# Antibody Fv substitutions at a Saccharibacter peroxiredoxin site

A leucine at the end of a helix is the landmark of this site on the target, a peroxiredoxin from Saccharibacter. Both chains of the starting antibody Fv touch it. Every structure here is computed, and each effect on binding reflects how a structure prediction model judges the interface, with nothing measured.

Target sequence: MSVLMYDVGITLSDCSWERHHHAFTLACSFLALNRSVLIFAGGRSVLTLSEKMEGLDGALSDDLLKARQIPSLRELRDAIISLGGAFMACETGMKMAGLSSDDLMAGIRVRGMVSFLTEVGSHPIMTL

Starting Fv: VH: QVQLKESGPGLVAPSQSLSITCTVSGFSFAIHNVHWVRQPPGKGLEWLGMMYVNGSESYNSALKSRLSISKDNSKSQVFLKMNSLQTDDTAMYYCASSYDFVPGAMRYWGQGTSVTVSS VL: DIVMTQSPSSLAMSVGQKVTMNCKSSQSLLNDETQKNYLAWYQQKPGQSPKLLIYFATKRKSGVPDRFIGSGSGTDFTLTISSVEAEDLADYFCQQYLSGTVTFGGGTKVEIK

A model of the two together, with the target as the first chain:
């Protein structure tokens, strides 16, 4: 299995639903342009990588999303993975959010910021 | 997870209309285009058309006069209607979806439904 | 409409051999805005629905083995199976999705001896 260096890194550090919705849309847009993306979920951003995806601030209800034809955050997360994007969960963020590895969706690596920086290399990094 | 399932009549008489329903689960129409593709027995794939996220449509130019695609967001369904069937319309009919971000790369496929046009 | 032509129509190979199949489009599939080639490859095993292998001419869908290699640009594209396995018995289709309409190639049937 080859180690890929990602074209762009995105870091997040809070549990805002709307910020993540925008950030995940941005990640999908990079992938639509065939640019690989690695998202580092710091702080309580790790909640977006949990299987349940609960505890986010300002989440719109599933009914409202469906009525207005807005993709759910879970849908965007799944699209990112399907298009070859990747996520890392911050080890310190896991502690802040009270999550264990068992709470995360399958295949999510729990790492520190240095691992994220290593896999993005000299390519652009955005903090949202 | 993401699933698409076609449901159709199986057997249709010549000159009649075909209606097939694609029921989707595991995704919403908010970021997915839905395509219809057919495959005659022993032959290749033929794209029929697609329903875009925004509700607009695109069709195979050779078949456009006979085709209509519509969707019902509340039921998570997409519909194919084809008029004036002939025996060479006998095929396996698939629905498939692509992300609107990578339009046309059909990532998820139904199992297909067989349609035979015979008297 | 953009015409897609595949060759060969069929081929037979032993396990471990390199398989190469070609796809030619009647127009360039390069999108001017994104600078990407809008070509996909699909695998269809007997009795199954097609499965996406490659998009943007060269990008493997997640979960597709490394032995499947898409290459080419403009009007000439190639799918290579670097070391074919018994499970690779299938029909392979190229497909353009540049804009407006979608067109498939006629397919290449790969048999394993």
């Amino acid at each position: 299995m080859s180690v890929l260096m990602y074209d762009v890194g995105i870091t997040l550090s809070d549990c805002s639903w709307e910020r993540h919705h925008h950030a995940f849309t941005l990640a999908c847009s990079f992938l639509a342009l065939n640019r690989s993306v690695l998202i580092f979920a710091g702080g309580r951003s790790v909640l977006t990588l949990s299987e349940k995806m609960e505890g986010l601030d300002g989440a719109l209800s599933d009914d409202l999303l469906k009525a207005r034809q807005i993709p759910s955050l879970r849908e965007l997360r799944d699209a990112i993975i399907s298009l070859g994007g990747a996520f890392m969960a911050c080890e310190t963020g896991m502690k802040m959010a009270g999550l264990s590895s068992d709470d995360l969706m399958a295949g999510i690596r729990v790492r520190g910021m240095v691992s994220f920086l290593t896999e993005v290399g000299s390519h652009p990094i955005m903090t949202l | 997870q993401v699933q698409l399932k076609e449901s159709g009549p199986g057997l249709v008489a010549p000159s009649q209309s075909l209606s097939i329903t694609c029921t989707v689960s595991g995704f919403s129409f908010a970021i997915h285009n839905v395509h219809w593709v057919r495959q005659p027995p022993g032959k290749g794939l033929e794209w029929l058309g697609m329903m875009y996220v925004n509700g607009s449509e695109s069709y195979n130019s050779a078949l456009k006069s006979r085709l209509s695609i519509s969707k019902d967001n509340s039921k998570s369904q997409v519909f194919l209607k084809m008029n004036s069937l002939q025996t060479d319309d006998t095929a396996m009919y698939y629905c498939a979806s692509s992300y609107d971000f990578v339009p046309g790369a059909m990532r998820y496929w139904g199992q297909g439904t067989s349609v035979t046009v015979s008297s | 409409d953009i015409v897609m032509t595949q060759s060969p129509s069929s081929l037979a190979m032993s396990v471990g051999q390199k398989v190469t199949m070609n796809c030619k489009s009647s127009q360039s599939l390069l999108n001017d805005e994104t600078q990407k080639n809008y070509l996909a490859w699909y695998q269809q095993k007997p009795g199954q629905s097609p499965k996406l292998l490659i998009y943007f001419a060269t990008k493997r869908k997640s979960g597709v083995p490394d032995r499947f290699i898409g290459s080419g640009s403009g009007t000439d594209f190639t799918l290579t199976i670097s070391s074919v396995e018994a499970e690779d018995l299938a029909d392979y289709f190229c497909q353009q999705y540049l804009s407006g309409t979608v067109t498939f190639g006629g397919g290449t049937k790969v048999e394993i001896k």

HC and LC denote the binder's heavy and light chains. Residues are numbered sequentially along each chain, without an antibody numbering scheme, and the landmark leucine is target L83.

1. Q: HC A30, in CDR-H1, rests against target Q69, I70 and P71. True or false: the HC A30L mutant is predicted to bind better than the starting design. A: False, it is predicted to do far worse. The mutant cannot be placed reliably on the target, so its contacts are unknown. Alanine probably fits close against this target loop, leaving too little room for leucine.

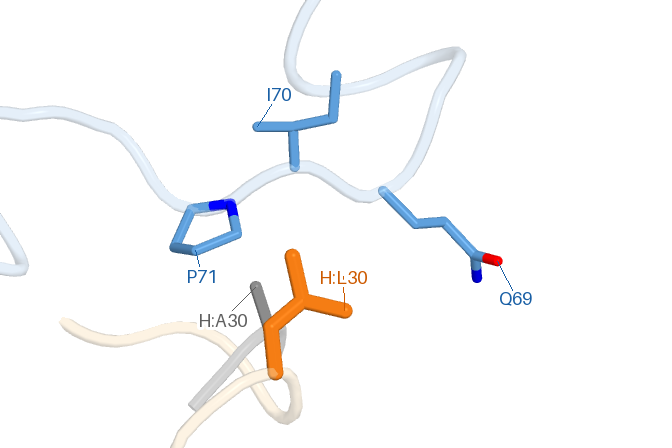
HC A30L is shown with target Q69, I70 and P71, the old side chain in gray, the new one in orange and target residues in blue. Throughout, dashed lines are the polar contacts of just the one model drawn; the text goes by what most predictions agree on, which may be fewer bonds.

2. Q: HC H32, also in CDR-H1, only grazes target E75. Does the HC H32K mutant outperform the starting design in predicted binding? A: No, it falls far behind. Lysine near a glutamate might suggest a salt bridge, but no trustworthy bound arrangement emerges. The histidine ring may support the shape of CDR-H1 in a way that a flexible, charged side chain cannot.

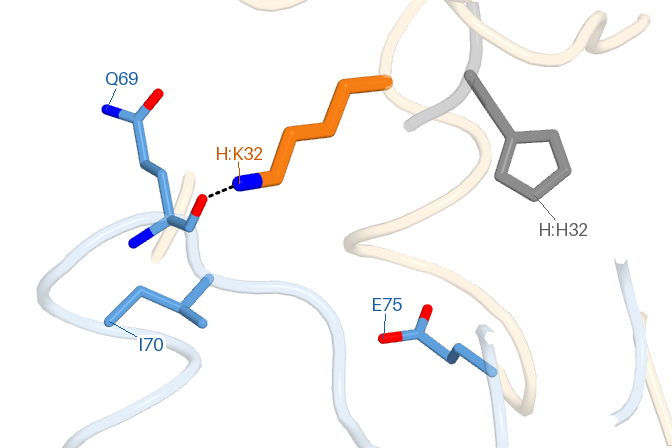
HC H32K is shown with target Q69, I70 and E75.

3. Q: LC K36, in CDR-L1, lies against target N34. Does LC K36Q undermine the starting design's modelled binding? A: No, it builds on it by a large margin, and this mutant becomes the best design so far. Glutamine keeps the packing and adds a hydrogen bond to target N34. Its neutral amide can both donate and accept hydrogen bonds, which likely suits an asparagine partner better than lysine's charged tip, a donor only.

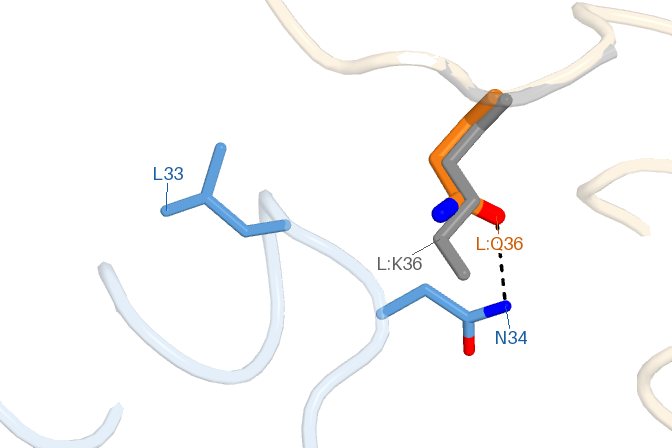
LC K36Q is shown with target L33 and N34.

4. Q: LC D32, in CDR-L1, makes no consistent contact with the target. Is any binding penalty predicted for LC D32E? A: None, and no bonus either, so aspartate stays. Glutamate also fails to engage the target, and the loss of a contact elsewhere, between HC I31 and target E75, has no evident cost. Keeping the same charge away from the interface probably changes little.

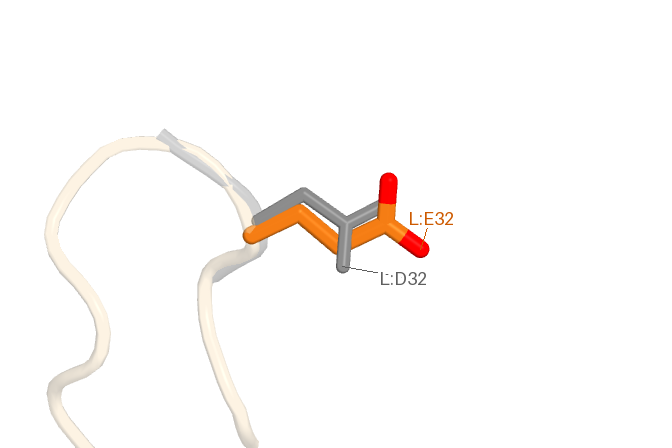
LC D32E is shown with no target residue close enough to draw.

5. Q: HC R107, in CDR-H3, sits against target S82 and hydrogen bonds to both its side chain and its backbone. Should HC R107H be considered a predicted downgrade from the best design so far? A: No, it is an upgrade, and it is carried forward with LC K36Q. Histidine gives up those bonds and leans on target L83, while HC Y99 gains a hydrogen bond to target S82. A shorter, largely neutral side chain may sit more comfortably beside the leucine and let the tyrosine take over at the serine.

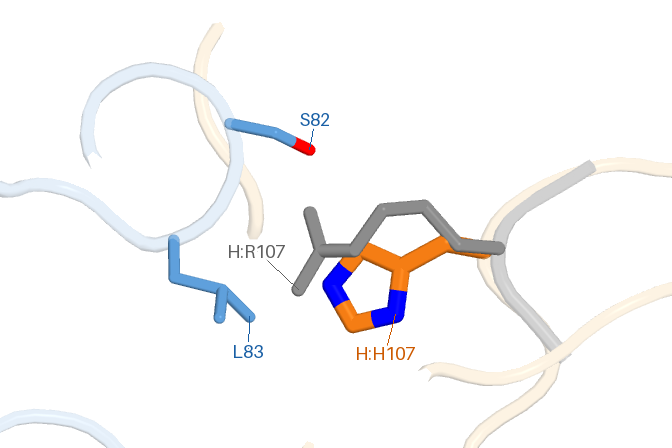
HC R107H is shown with target S82 and L83.

6. Q: HC I31, in CDR-H1, presses against target P71. True or false: the HC I31R mutant is expected to bind better than the best design so far. A: False, it is expected to bind far worse. Arginine still meets target P71, and HC A30 gains a contact with target Q69, so the contacts do not explain the drop. One possibility is that a compact hydrophobic group suits the proline ring better than a long, charged one.

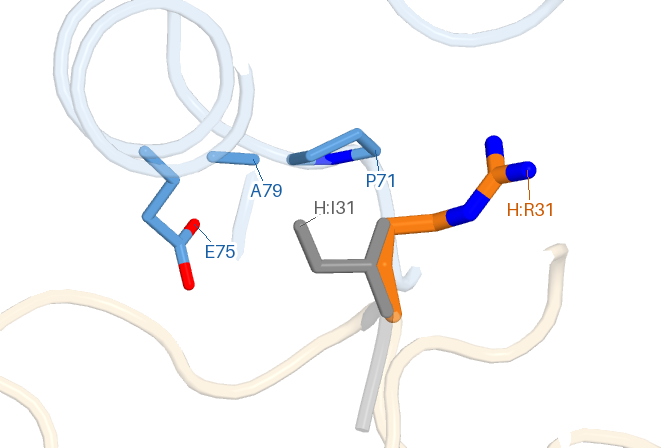
HC I31R is shown with target P71, E75 and A79.

7. Q: LC Q36 now packs against target N34 and hydrogen bonds to it. Does the LC Q36R mutant outperform the best design so far in computed binding? A: No, it underperforms by a wide margin. Arginine retains the packing but loses the hydrogen bond. Both lysine and arginine trail glutamine here, which suggests that this spot prefers a neutral amide to a longer, positive side chain.

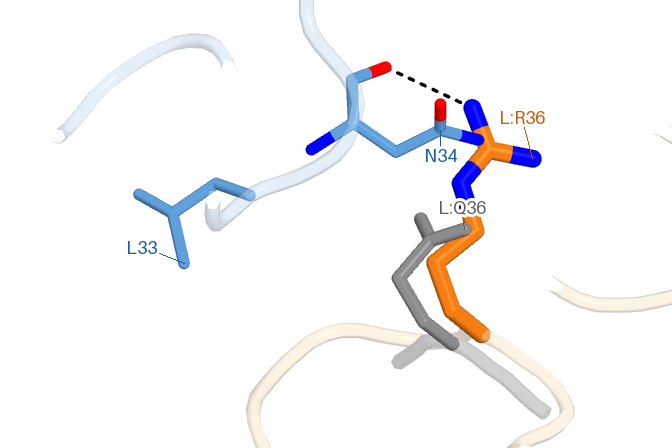
LC Q36R is shown with target L33 and N34.

8. Q: LC D32 still has no lasting contact with the target. With HC R107H now in place, does LC D32E undermine the predicted binding of the best design so far? A: No, it keeps pace, and again it is not adopted. Glutamate finds no target partner in either background, so its extra length appears to offer nothing.

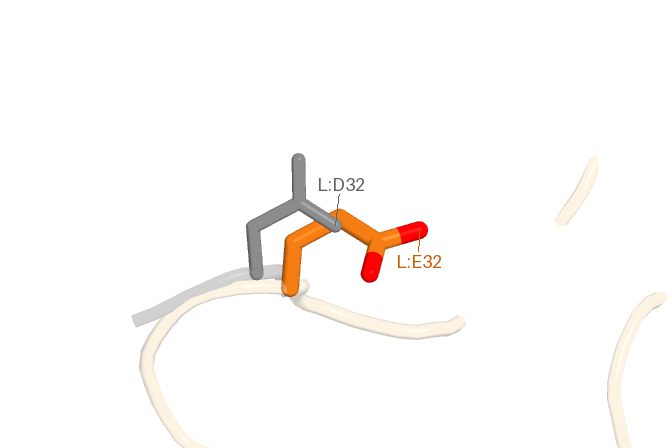
LC D32E is shown again, with no target residue near enough to include.

9. Q: HC V53, in CDR-H2, just brushes target Q69. Does HC V53T bring any modelled binding penalty? A: None, nor any bonus, so valine remains. Threonine touches target Q69 just as lightly. It has nearly the shape of valine, and its hydroxyl is probably too poorly placed to form a useful hydrogen bond.

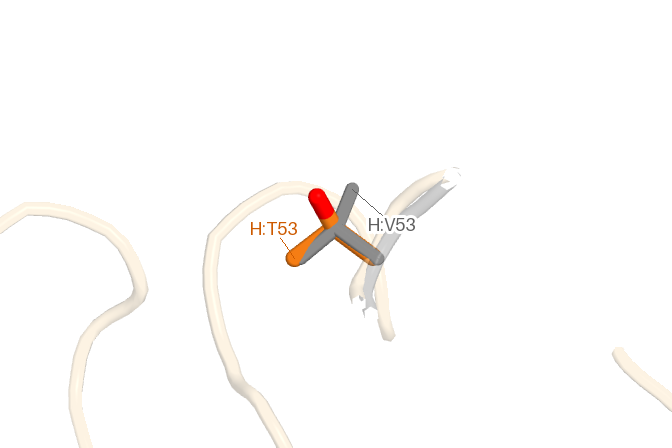
HC V53T is shown with no target residue in drawing range.

10. Q: HC V34 belongs to CDR-H1 but does not steadily touch the target. Should the HC V34I mutant count as a downgrade in expected binding? A: No, it is essentially a lateral move and is not kept. Isoleucine makes no regular target contact either. The antibody seems to absorb the extra carbon without disturbing its binding surface.

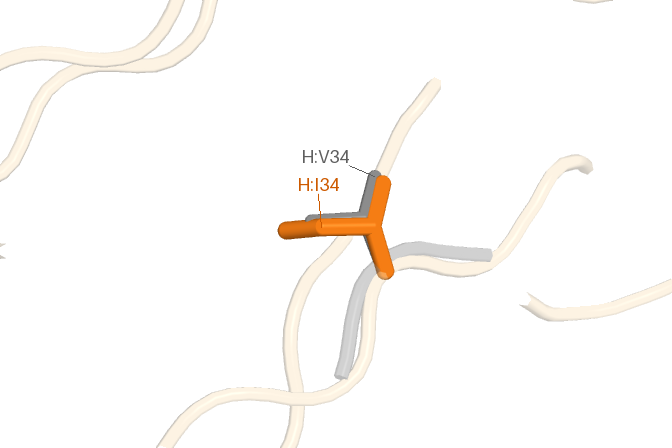
HC V34I is shown without target residues, as none lies close enough.

11. Q: LC A57, in CDR-L2, has no stable partner on the target. True or false: LC A57V is predicted to beat the best design so far at binding. A: False, the two tie, and alanine stays. Valine gains no contact, so its added hydrophobic surface presumably has nothing on the target to cover.

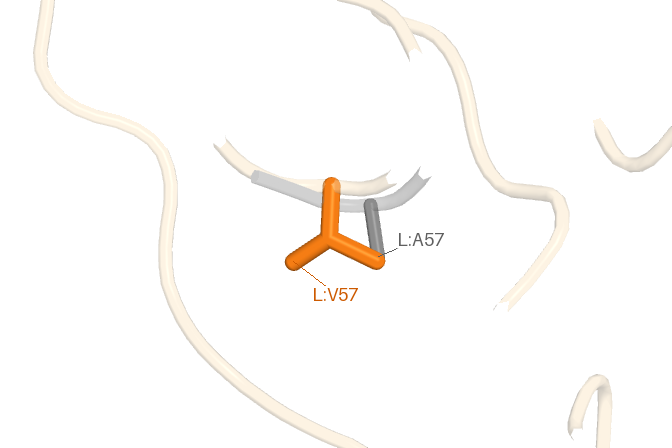
LC A57V is shown with the target too distant to draw.

12. Q: HC Y99, in CDR-H3, lies across target A79, S82 and L83 and hydrogen bonds to that serine. Does the HC Y99R mutant outperform the best design so far in predicted binding? A: No, it does far worse. The modelled complex is too uncertain for new contacts to be read. Tyrosine offers a ring for the helix's nonpolar face and a hydroxyl for hydrogen bonding, a combination that arginine likely cannot replace.

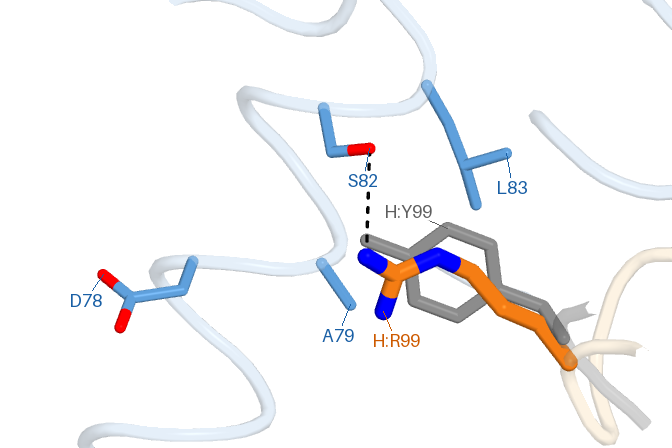
HC Y99R is shown with target D78, A79, S82 and L83.

13. Q: HC E57, in CDR-H2, forms no persistent target contact. Does HC E57T undermine the computed binding of the best design so far? A: No, it keeps pace, though it is not carried forward. Threonine also stays clear of the target, suggesting that the negative charge here matters little to the interface.

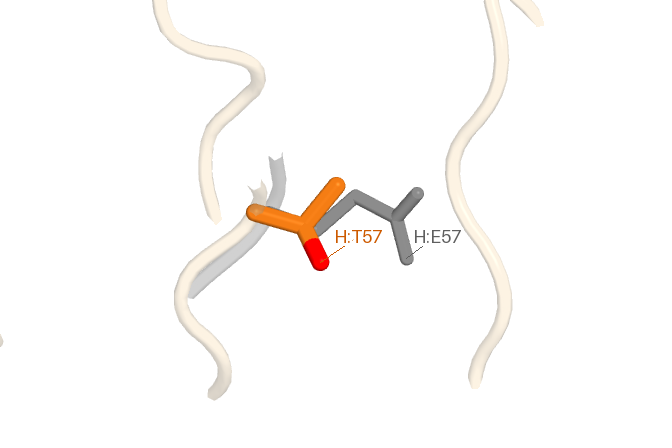
HC E57T is shown with no target residue near enough to appear.

14. Q: LC G100, in CDR-L3, does not reliably reach the target. Is any binding penalty expected from LC G100S? A: None, and no gain either, so glycine is retained. Serine picks up no target contact. Replacing glycine can strain a loop, but this one appears to accept a small side chain.

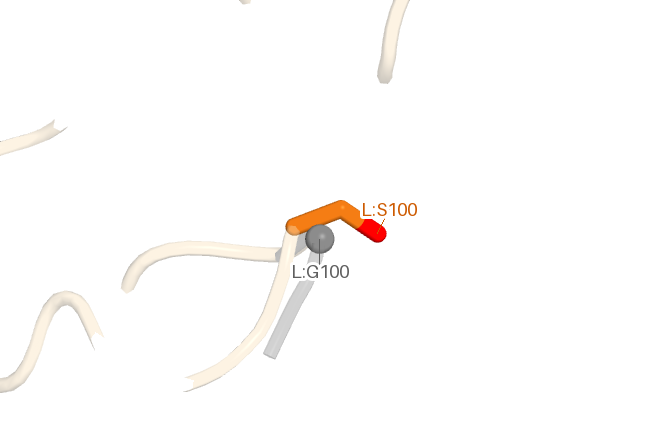
LC G100S is shown with no target residue close enough to draw.

15. Q: HC H107, in CDR-H3, rests on target L83. Is HC H107I a predicted downgrade from the best design so far? A: No, it amounts to a sideways step, and histidine stays. Isoleucine packs against target S82 instead. Since the two perform alike, the earlier gain may owe more to removing arginine's length or charge than to anything specific to the histidine ring.

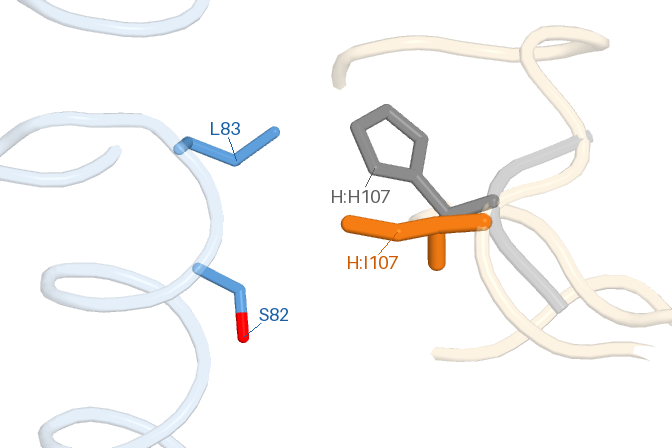
HC H107I is shown with target S82 and L83.

16. Q: LC S62, in CDR-L2, skims target I81, S82 and G84. True or false: the LC S62N mutant would outperform the best design so far in modelled binding. A: False, they come out level, and serine is kept. Asparagine does form a hydrogen bond to the backbone of target I81. At the rim of the interface, that bond may merely replace one with water and bring no net benefit.

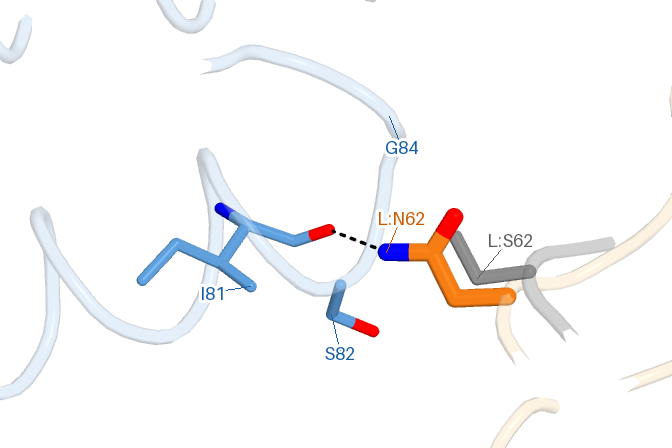
LC S62N is shown with target I81, S82 and G84.

17. Q: HC V102, in CDR-H3, sits against target L83. Does the HC V102S mutant outperform the best design so far in predicted binding? A: No, it underperforms. Serine loses the packing with target L83 and makes only glancing contact with target A32. A small polar side chain probably leaves this hydrophobic patch poorly covered.

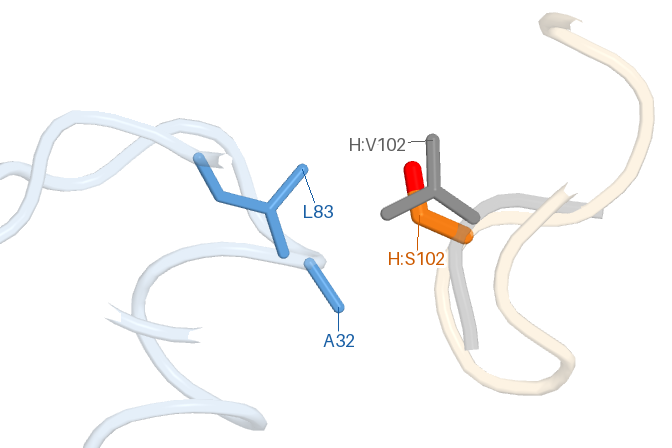
HC V102S is shown with target A32 and L83.

The best design overall is LC K36Q/HC R107H. Its predicted binding is far better than that of the starting Fv, although confidence in the modelled interface is only moderate.

Final Fv: VH: QVQLKESGPGLVAPSQSLSITCTVSGFSFAIHNVHWVRQPPGKGLEWLGMMYVNGSESYNSALKSRLSISKDNSKSQVFLKMNSLQTDDTAMYYCASSYDFVPGAMHYWGQGTSVTVSS VL: DIVMTQSPSSLAMSVGQKVTMNCKSSQSLLNDETQQNYLAWYQQKPGQSPKLLIYFATKRKSGVPDRFIGSGSGTDFTLTISSVEAEDLADYFCQQYLSGTVTFGGGTKVEIK

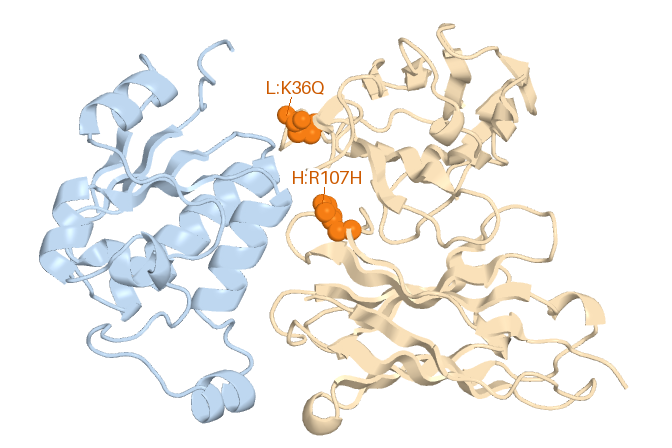
The whole final complex is shown with the target in pale blue, the binder in pale orange and the LC K36Q/HC R107H side chains as orange spheres.

The predictions favor a binder that covers the target's nonpolar helical surface with aromatic and aliphatic side chains from CDR-H3. HC Y99 spans target A79, S82 and L83, HC F101 meets target C28, A32 and L83, and HC V102 adds to the cover on that leucine. At HC 107, histidine is preferred to arginine, and isoleucine does about as well. At target P71, the favored pair is the small HC A30 and the hydrophobic HC I31.

Around this patch, the predictions favor well-matched hydrogen bonds, most clearly from a neutral amide at LC 36 to target N34. HC S28 also bonds to target E75, HC Y108 to target S82, and LC Y55 and K59 to the backbone of target L83. Those four residues, like HC F101, are never substituted, so their value is inferred from contacts alone.

The changes to avoid, on these predictions, are a long positive side chain at HC 31, HC 32, HC 99 or LC 36, added bulk at HC 30, and a small polar residue at HC 102. Modest substitutions at or beyond the rim tend to leave predicted binding unchanged, even when one adds a hydrogen bond.